# Substitutions at the interface of a nanobody with magnesium-dependent phosphatase-1

The target is magnesium-dependent phosphatase-1 from core chlorophytes, or possibly one domain of it: MGTEGPAAAVPRIIAFDLDGTMWWPEMYMLTGGAPFRRDAQGAVYDSRGERVRLLHDTLEIFQQLAADPAFEDTEIAYVSRTEYPEWAVPCLKLFHVPVPDGGRSHYAHIADGARRPLTLHDMGRHSEIYPGSKLTHFRRIAKDSGVDFSDMLFFDNENWNCREVSQLGVVCVHTPRGMTNAVWREGLAKFAAARGGSAAAAVPAARGQAEGGGKGKRR

The starting binder is a nanobody (VHH): QVQLQESGGGLVQPGGSLRLSCAASGSFLSILKMGWYRQAPGKQREQVATILIEGKTNYADSVKGRFTISRDNAKNTVYLQMNSLKPEDTAVYYCNAIFRTYSGQKGPSWGQGTQVTVSS

Structure prediction before any mutation:
């Protein structure tokens, strides 16, 4: 009754776009923006009462990332071109990720020892949230983490981001409707297949990047 | 590359009016959002008014009822009609746009600013 074959490879880093991938609407579409608030039912609103909602299965996916032993060593990155990091970051802090009873959170050590809810922000080991080419975002993540691009999986609802970032060797998944369980499983399977077939051809992680990632507005 | 050019600033007495214009030029498919921001000496830049491509607007509380934002899509131009001006409206006013390129990417652009001075 032994386990046959190696376990499917999981990424060292899983990166997520925000607007249109994890939540809706896009930050720029909010008329009020900051300050944001969370109500008693967990709904998140901007200053004019416009709601920001997690898309589809985003919460379930992050609960899996938080508690499933397969992801114990996986780091999460947020990779966004938004012009409004000052809106996006508060939203990440307001969305809670309750771990089901009987599960263990891989992130208990990050909650600073105080008993408080786990948030999407807490789970983000890397946050690259500012305008510009996502090649810049990924090069910073690779430099800061030491993780090869071929060990990264990226979800983005904009196909051209996926095409651009895949040039680095990152496994990219186009999510036109945002994070569903279907696209999540597709991404994990795509990553596992790429590891089995492409280890010798992997593009090395970039070392150092040109300084001056631009002072452009986020979006 | 997209450029935004503001115009219409100047010196005006309290209670007066000015109309700011911001014309967008360059290569882009559409302009998703345009807006006006202002920065007074020693203060942070603040949002004054914004307008989405479908026409939805938002105004800072301090200007609501006095300022009106509008856009002319044929000229790729946004306007800020400023009435009942007060000395506290004195600032450099910046136009901002979020545009979509022909490749489908979104990108920001900022104007260089136009001075509005409300003084006796």
């Amino acid at each position: 009754m032994g386990t046959e074959g190696p376990a499917a490879a999981v990424p060292r880093i899983i990166a997520f776009d925000l607007d249109g991938t994890m939540w809706w609407p896009e930050m720029y579409m909010l008329t009020g923006g900051a300050p944001f608030r969370r109500d008693a039912q967990g709904a998140v609103y901007d200053s004019r009462g416009e709601r920001v909602r997690l898309l589809h299965d985003t919460l379930e996916i992050f609960q899996q990332l938080a508690a499933d032993p397969a992801f114990e060593d996986t780091e999460i990155a947020y990779v966004s071109r938004t012009e409004y990091p000052e809106w996006a970051v508060p939203c990440l802090k307001l969305f809670h990720v309750p771990v089901p009873d009987g599960g263990r959170s891989h992130y208990a050590h990050i909650a600073d020892g105080a008993r408080r809810p786990l948030t999407l922000h807490d789970m983000g080991r890397h946050s690259e949230i500012y305008p510009g080419s996502k090649l810049t975002h990924f090069r910073r993540i690779a430099k800061d983490s030491g993780v090869d691009f071929s060990d990264m999986l990226f979800f983005d609802n904009e196909n051209w981001n996926c095409r651009e970032v895949s040039q680095l060797g990152v496994v990219c998944v186009h999510t036109p409707r945002g994070m569903t369980n279907a696209v999540w499983r597709e991404g994990l399977a795509k990553f596992a297949a790429a590891r089995g077939g492409s280890a010798a051809a992997a593009v090395p992680a970039a070392r150092g990047q040109a300084e001056g990632g631009g002072k452009g507005k986020r979006r | 590359q997209v450029q935004l050019q503001e115009s219409g600033g100047g010196l005006v007495q309290p209670g007066g009016s000015l109309r700011l214009s911001c014309a967008a030029s360059g290569s882009f498919l559409s302009i998703l959002k345009m807006g006006w921001y202002r920065q007074a000496p020693g203060k942070q830049r603040e949002q004054v008014a914004t307008i989405l491509i479908e026409g939805k607007t938002n105004y800072a509380d301090s200007v609501k009822g006095r300022f009106t934002i509008s856009r002319d899509n044929a000229k790729n131009t946004v306007y800020l009609q400023m009435n009942s001006l007060k000395p506290e409206d004195t600032a450099v006013y910046y136009c901002n746009a979020i545009f979509r390129t022909y490749s489908g990417q979104k990108g920001p652009s900022w104007g260089q600013g136009t001075q509005v001075t409300v003084s006796s």

The site combines target helix residues, including Tyr28, Met29 and Trp160, with loops bearing Thr31, Tyr84, Arg48, Arg81 and the acidic Glu26, Glu50, Glu83 and Glu158. Numbering is sequential along each chain and follows no antibody scheme.

All structures and binding outcomes described here are computed, not measured. Each variant is built from and compared with the reference, the best design so far.

## Y59I and R100G

Binder Tyr59 in CDR2 grazes target Arg48, and Arg100 in CDR3 grazes target Glu158. Replacing both is predicted to be severely damaging, and no reliable pose emerges. Such marginal contacts do not explain the loss, although glycine may loosen CDR3.

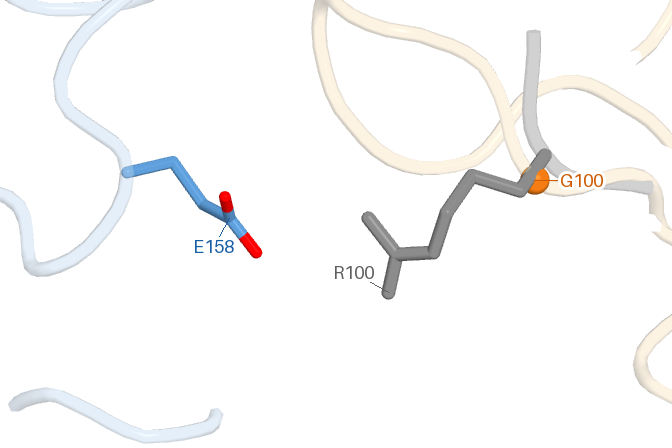
R100G near target Glu158, with the old side chain gray, the new residue orange and target residues blue. Throughout, dashed lines are the polar contacts of just the one model drawn; the discussion ignores those that don't recur across predictions.

## I98E and G104L

In CDR3, Ile98 rests against target Glu83 and Tyr84, while the Gly104 backbone hydrogen-bonds to target Trp160. The variant greatly underperforms in silico and cannot be placed with confidence. Glutamate may repel Glu83, or leucine may disfavor a backbone shape accessible to glycine.

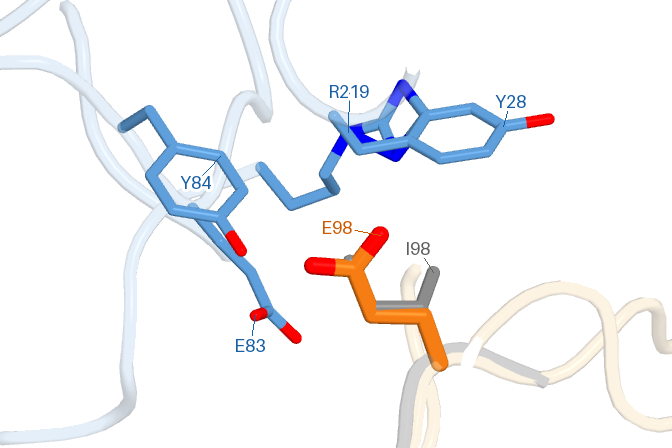
I98E with target Tyr28, Glu83 and Tyr84.

## K56R

Lys56 in CDR2 lies against target Thr31 and forms a salt bridge with target Glu50. The substitution is predicted to be advantageous, and this variant becomes the reference. Arg56 keeps both contacts and adds a hydrogen bond to the target's Met29 backbone, probably because its guanidinium group can serve several partners at once. The backbone of binder Lys106 also gains a hydrogen bond to target Arg81.

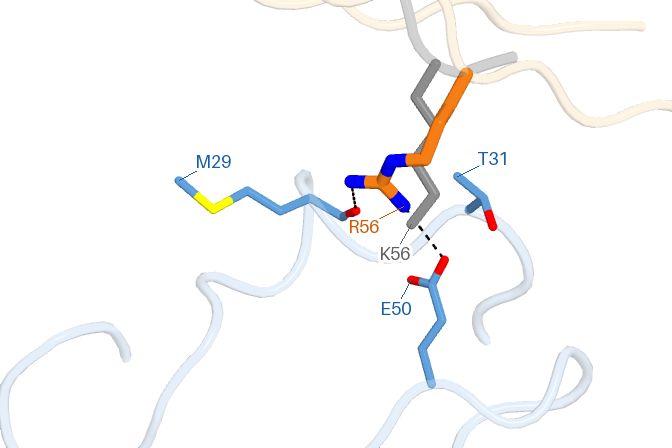
K56R with target Met29, Thr31 and Glu50.

## E54D, R56K and R100Y

Binder Glu54 in CDR2 has no stable partner, Arg56 engages target Met29, Thr31 and Glu50, and binder Arg100 skims target Glu158. The modelled interface deteriorates sharply, leaving no dependable pose. Since the starting design docks with Lys56, the other substitutions probably contribute.

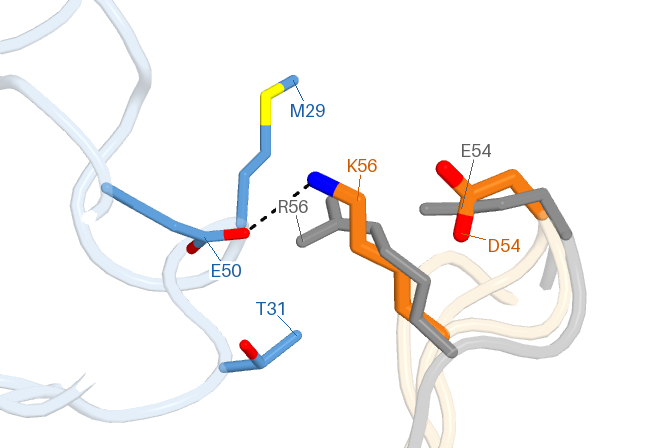
R56K and E54D with target Met29, Thr31 and Glu50.

## R56Y and N58H

Binder Arg56, the partner of target Glu50, changes alongside Asn58 in CDR2, which hydrogen-bonds to target Arg48 and the Thr31 backbone. This pair underperforms badly in silico, without a credible binding geometry. Two rings may be hard to accommodate around target Thr31.

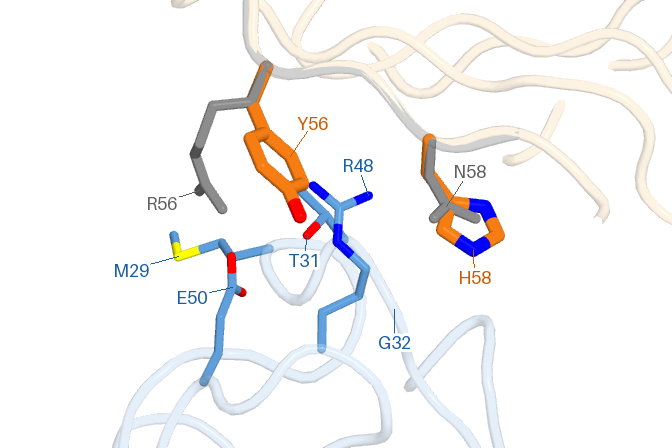
R56Y and N58H with target Thr31, Arg48 and Glu50.

## S103E

Ser103 in CDR3 makes no persistent target contact. Its replacement is predicted to be highly damaging, and the binder's placement becomes uncertain. No lost side-chain contact explains this; added negative charge may suit this version of the loop poorly near an acidic site.

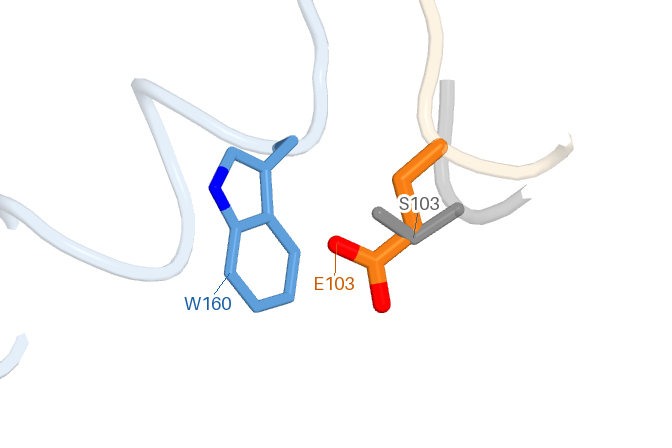
S103E beside target Trp160.

## Y102R

Tyr102, also in CDR3, has no regular partner on the target. In silico, the variant falls far below the reference and yields no convincing pose. The contacts offer no explanation, though tyrosine might support the loop's conformation.

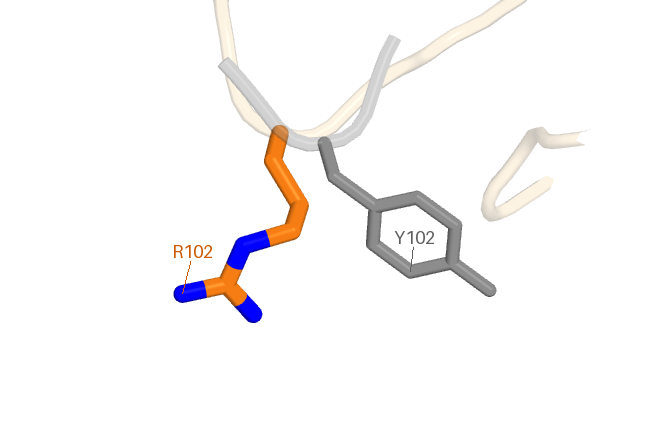
Y102R, with no target residue near enough to draw.

## R56Y, N58S and P108Y

Binder Arg56 and Asn58 both touch target Thr31 and reach target Glu50 and Arg48, respectively, while Pro108 in CDR3 meets target Glu83. The combination is predicted to be tolerated, with little net change, so the reference stays.

Tyr56 only brushes Thr31, and Ser58 keeps the Thr31 contacts without Arg48. Tyr108 retains the Glu83 packing and hydrogen-bonds to the target's Arg81 backbone. Glu83 also gains a hydrogen bond from binder Asn96 but loses contact with binder Ile98. Gains around CDR3 plausibly offset losses in CDR2.

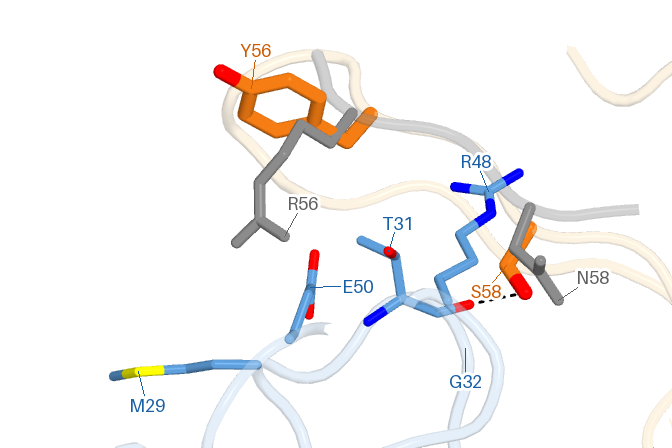
N58S and R56Y with target Thr31, Arg48 and Glu50.

## Q105D and K106Y

In CDR3, Gln105 leans on target Trp160, while Lys106 forms a salt bridge with target Glu26 and contacts Tyr28 and Arg81. The modelled interface deteriorates drastically, with no trustworthy pose. Removing a positive charge and adding a negative one probably conflicts with this acidic patch.

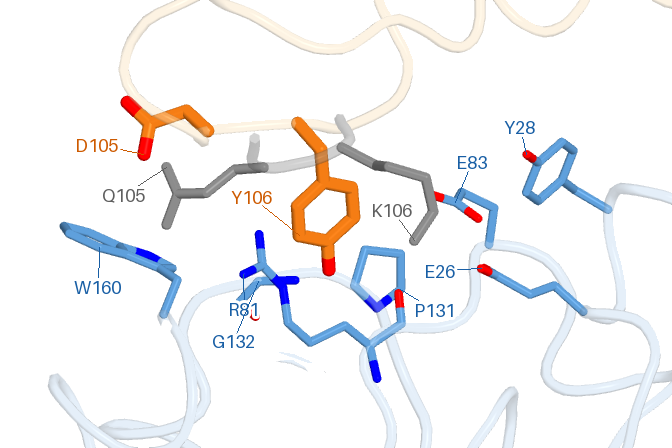
K106Y and Q105D with target Glu26, Tyr28, Arg81 and Trp160.

## R56H and P108N

These substitutions replace binder Arg56, which reaches target Met29 and Glu50, and binder Pro108, which abuts target Glu83. Severe damage is predicted, and docking is unresolved. Shorter, mostly neutral histidine probably forfeits the salt bridge, and asparagine may offer no compensating packing.

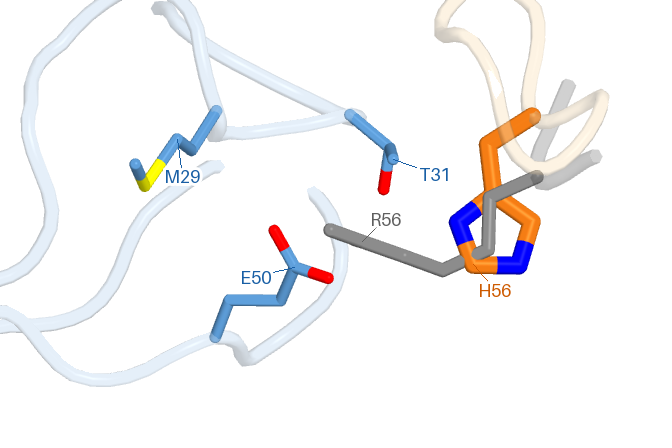
R56H with target Met29, Thr31 and Glu50.

## R56N, T57N and K106H

Binder Arg56 and Lys106 pair with target Glu50 and Glu26, respectively; Thr57 in CDR2 lightly touches target Thr31 and Arg48. The variant underperforms by a wide margin in silico and lacks a well-defined pose. Losing salt bridges in both loops is a plausible cause.

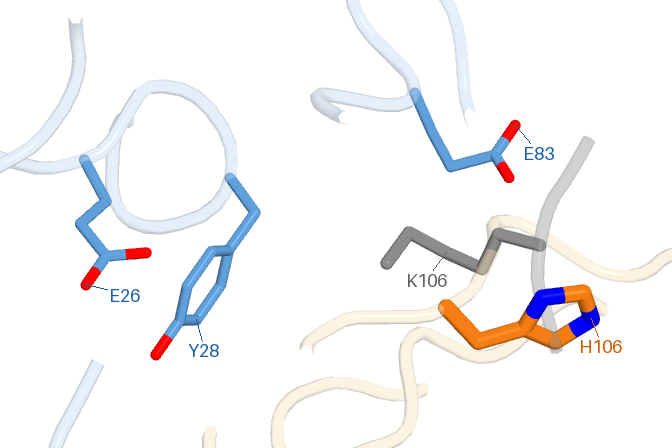
K106H with target Glu26, Tyr28 and Glu83.

## S103E and Q105R

Binder Ser103 has no lasting contact, whereas Gln105 sits against target Trp160. The modelled interface improves, and both substitutions enter the reference.

Arg105 forms salt bridges with target Asp19, Glu26 and Glu83, lies against Tyr28 and bonds through its backbone to Arg81. Binder Lys106 gives up its contacts in the same region. Binder Glu103 rests on target Trp160 and makes backbone hydrogen bonds to it and Arg81. Because S103E alone is predicted to damage the same reference, Q105R accounts for the reversal, probably by reaching the acidic cluster. Whether Glu103 helps alongside it is unknown.

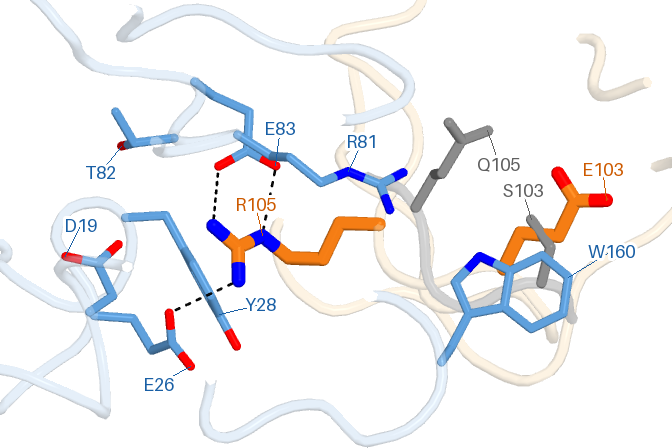
Q105R and S103E with target Asp19, Glu26, Glu83 and Trp160.

## R100E, Y102E and R105Q

Binder Arg100 and Tyr102 just reach target Glu158 and Trp160, respectively, while binder Arg105 occupies the acidic cluster. The changes are predicted to be very damaging. Neither new glutamate finds a stable partner, and Gln105 returns to Trp160. Binder Lys106 recovers target Glu26, Tyr28 and Glu158, but this apparently cannot offset the missing arginine and a much more negative loop.

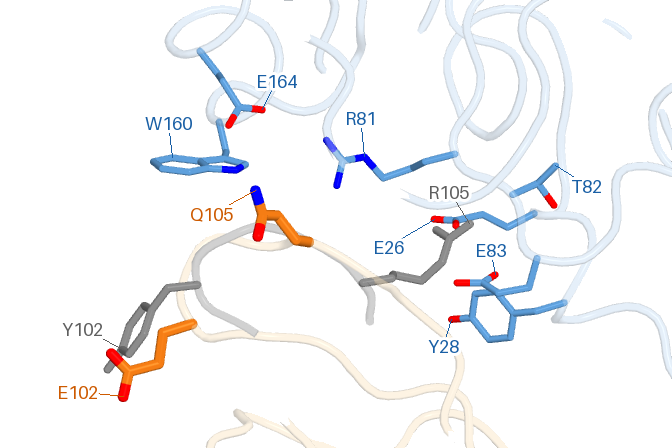
R105Q and Y102E with target Glu26, Glu83 and Trp160.

## K33I

Lys33 in CDR1 hydrogen-bonds to target Tyr84 and the Tyr28 backbone. With this single substitution, the modelled interface deteriorates steeply and no clear pose remains. The isoleucine side chain cannot donate either bond, suggesting that lysine acts as a polar anchor.

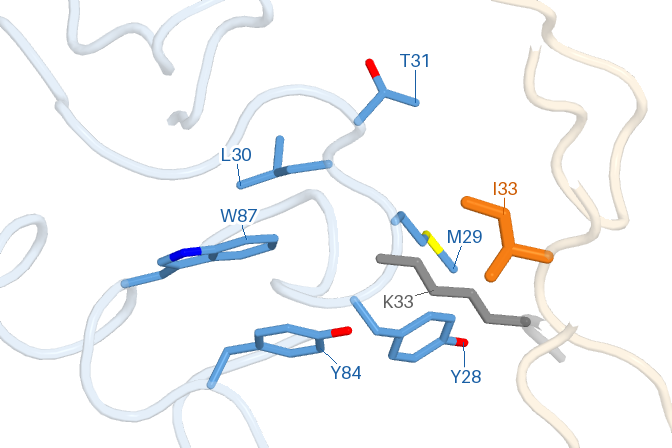
K33I with target Tyr28, Tyr84 and Trp87.

## L29S, E54D and P108H

Binder Leu29 in CDR1 and Glu54 lack consistent contacts, while Pro108 lies against target Glu83. This variant outperforms the reference in silico and replaces it. Ser29 and Asp54 remain unengaged, but His108 spans target Glu83 and Pro131. That broader packing may explain the gain, although no variant isolates it.

Nearby contacts also shift. Target Thr31 trades packing with binder Arg56 for a hydrogen bond and loses its backbone bond to binder Asn58. Binder Arg105 replaces Glu103 against target Trp160 and approaches the like-charged target Arg81.

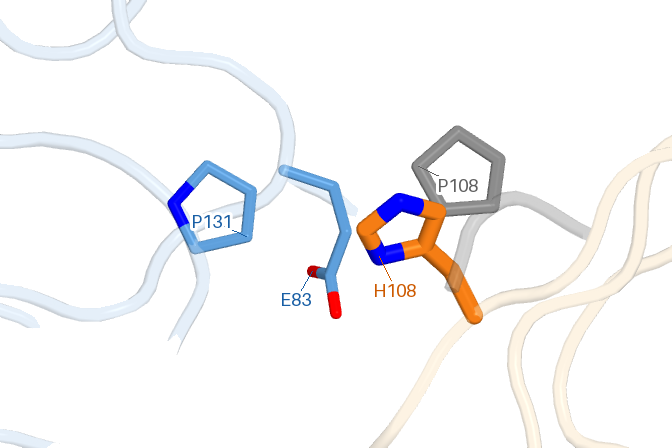
P108H with target Glu83 and Pro131.

## The combination of L29S, E54D, K56R, S103E, Q105R and P108H

The best design overall carries these six substitutions: QVQLQESGGGLVQPGGSLRLSCAASGSFSSILKMGWYRQAPGKQREQVATILIDGRTNYADSVKGRFTISRDNAKNTVYLQMNSLKPEDTAVYYCNAIFRTYEGRKGHSWGQGTQVTVSS

It far outperforms the starting design in silico, although its interface is predicted with only moderate confidence. In this model, binder Arg105 pairs with target Glu164, and binder Lys106 again holds target Glu26, Tyr28 and Arg81. The exact partners of these two basic residues are therefore uncertain.

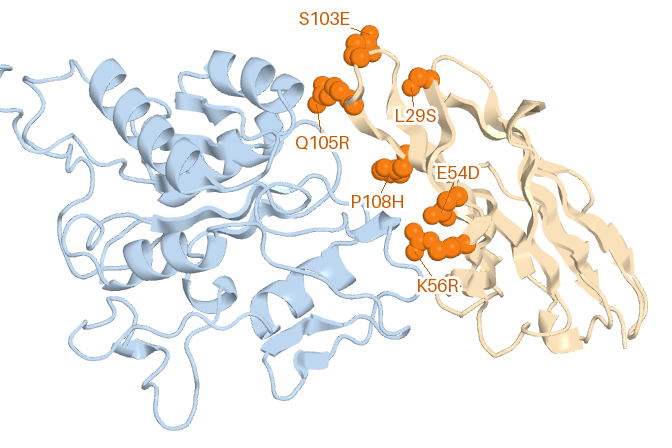
The whole final complex, with the target pale blue, the binder pale orange and side chains differing from the start as orange spheres.

## What the target wants from a binder

The predictions favor basic side chains facing the target's acids: arginine at binder position 56 for Glu50, and arginine at 105 with lysine at 106 for the region around Glu26, Glu83 and Glu164. They also favor keeping binder Lys33 as a hydrogen-bond donor, while nonpolar Leu32, Leu52 and Ile98 surround target Tyr28. Small polar residues appear to suit binder position 58, and an aromatic ring may suit 108, though both inferences come from combined substitutions.

The predictions disfavor a nonpolar replacement for Lys33, loss of Arg56 without compensating contacts, and added acidity in CDR3 without an accompanying positive charge. Binder Arg100, Tyr102 and Gly104 also merit caution, since every variant altering them greatly underperforms in silico despite their limited contacts.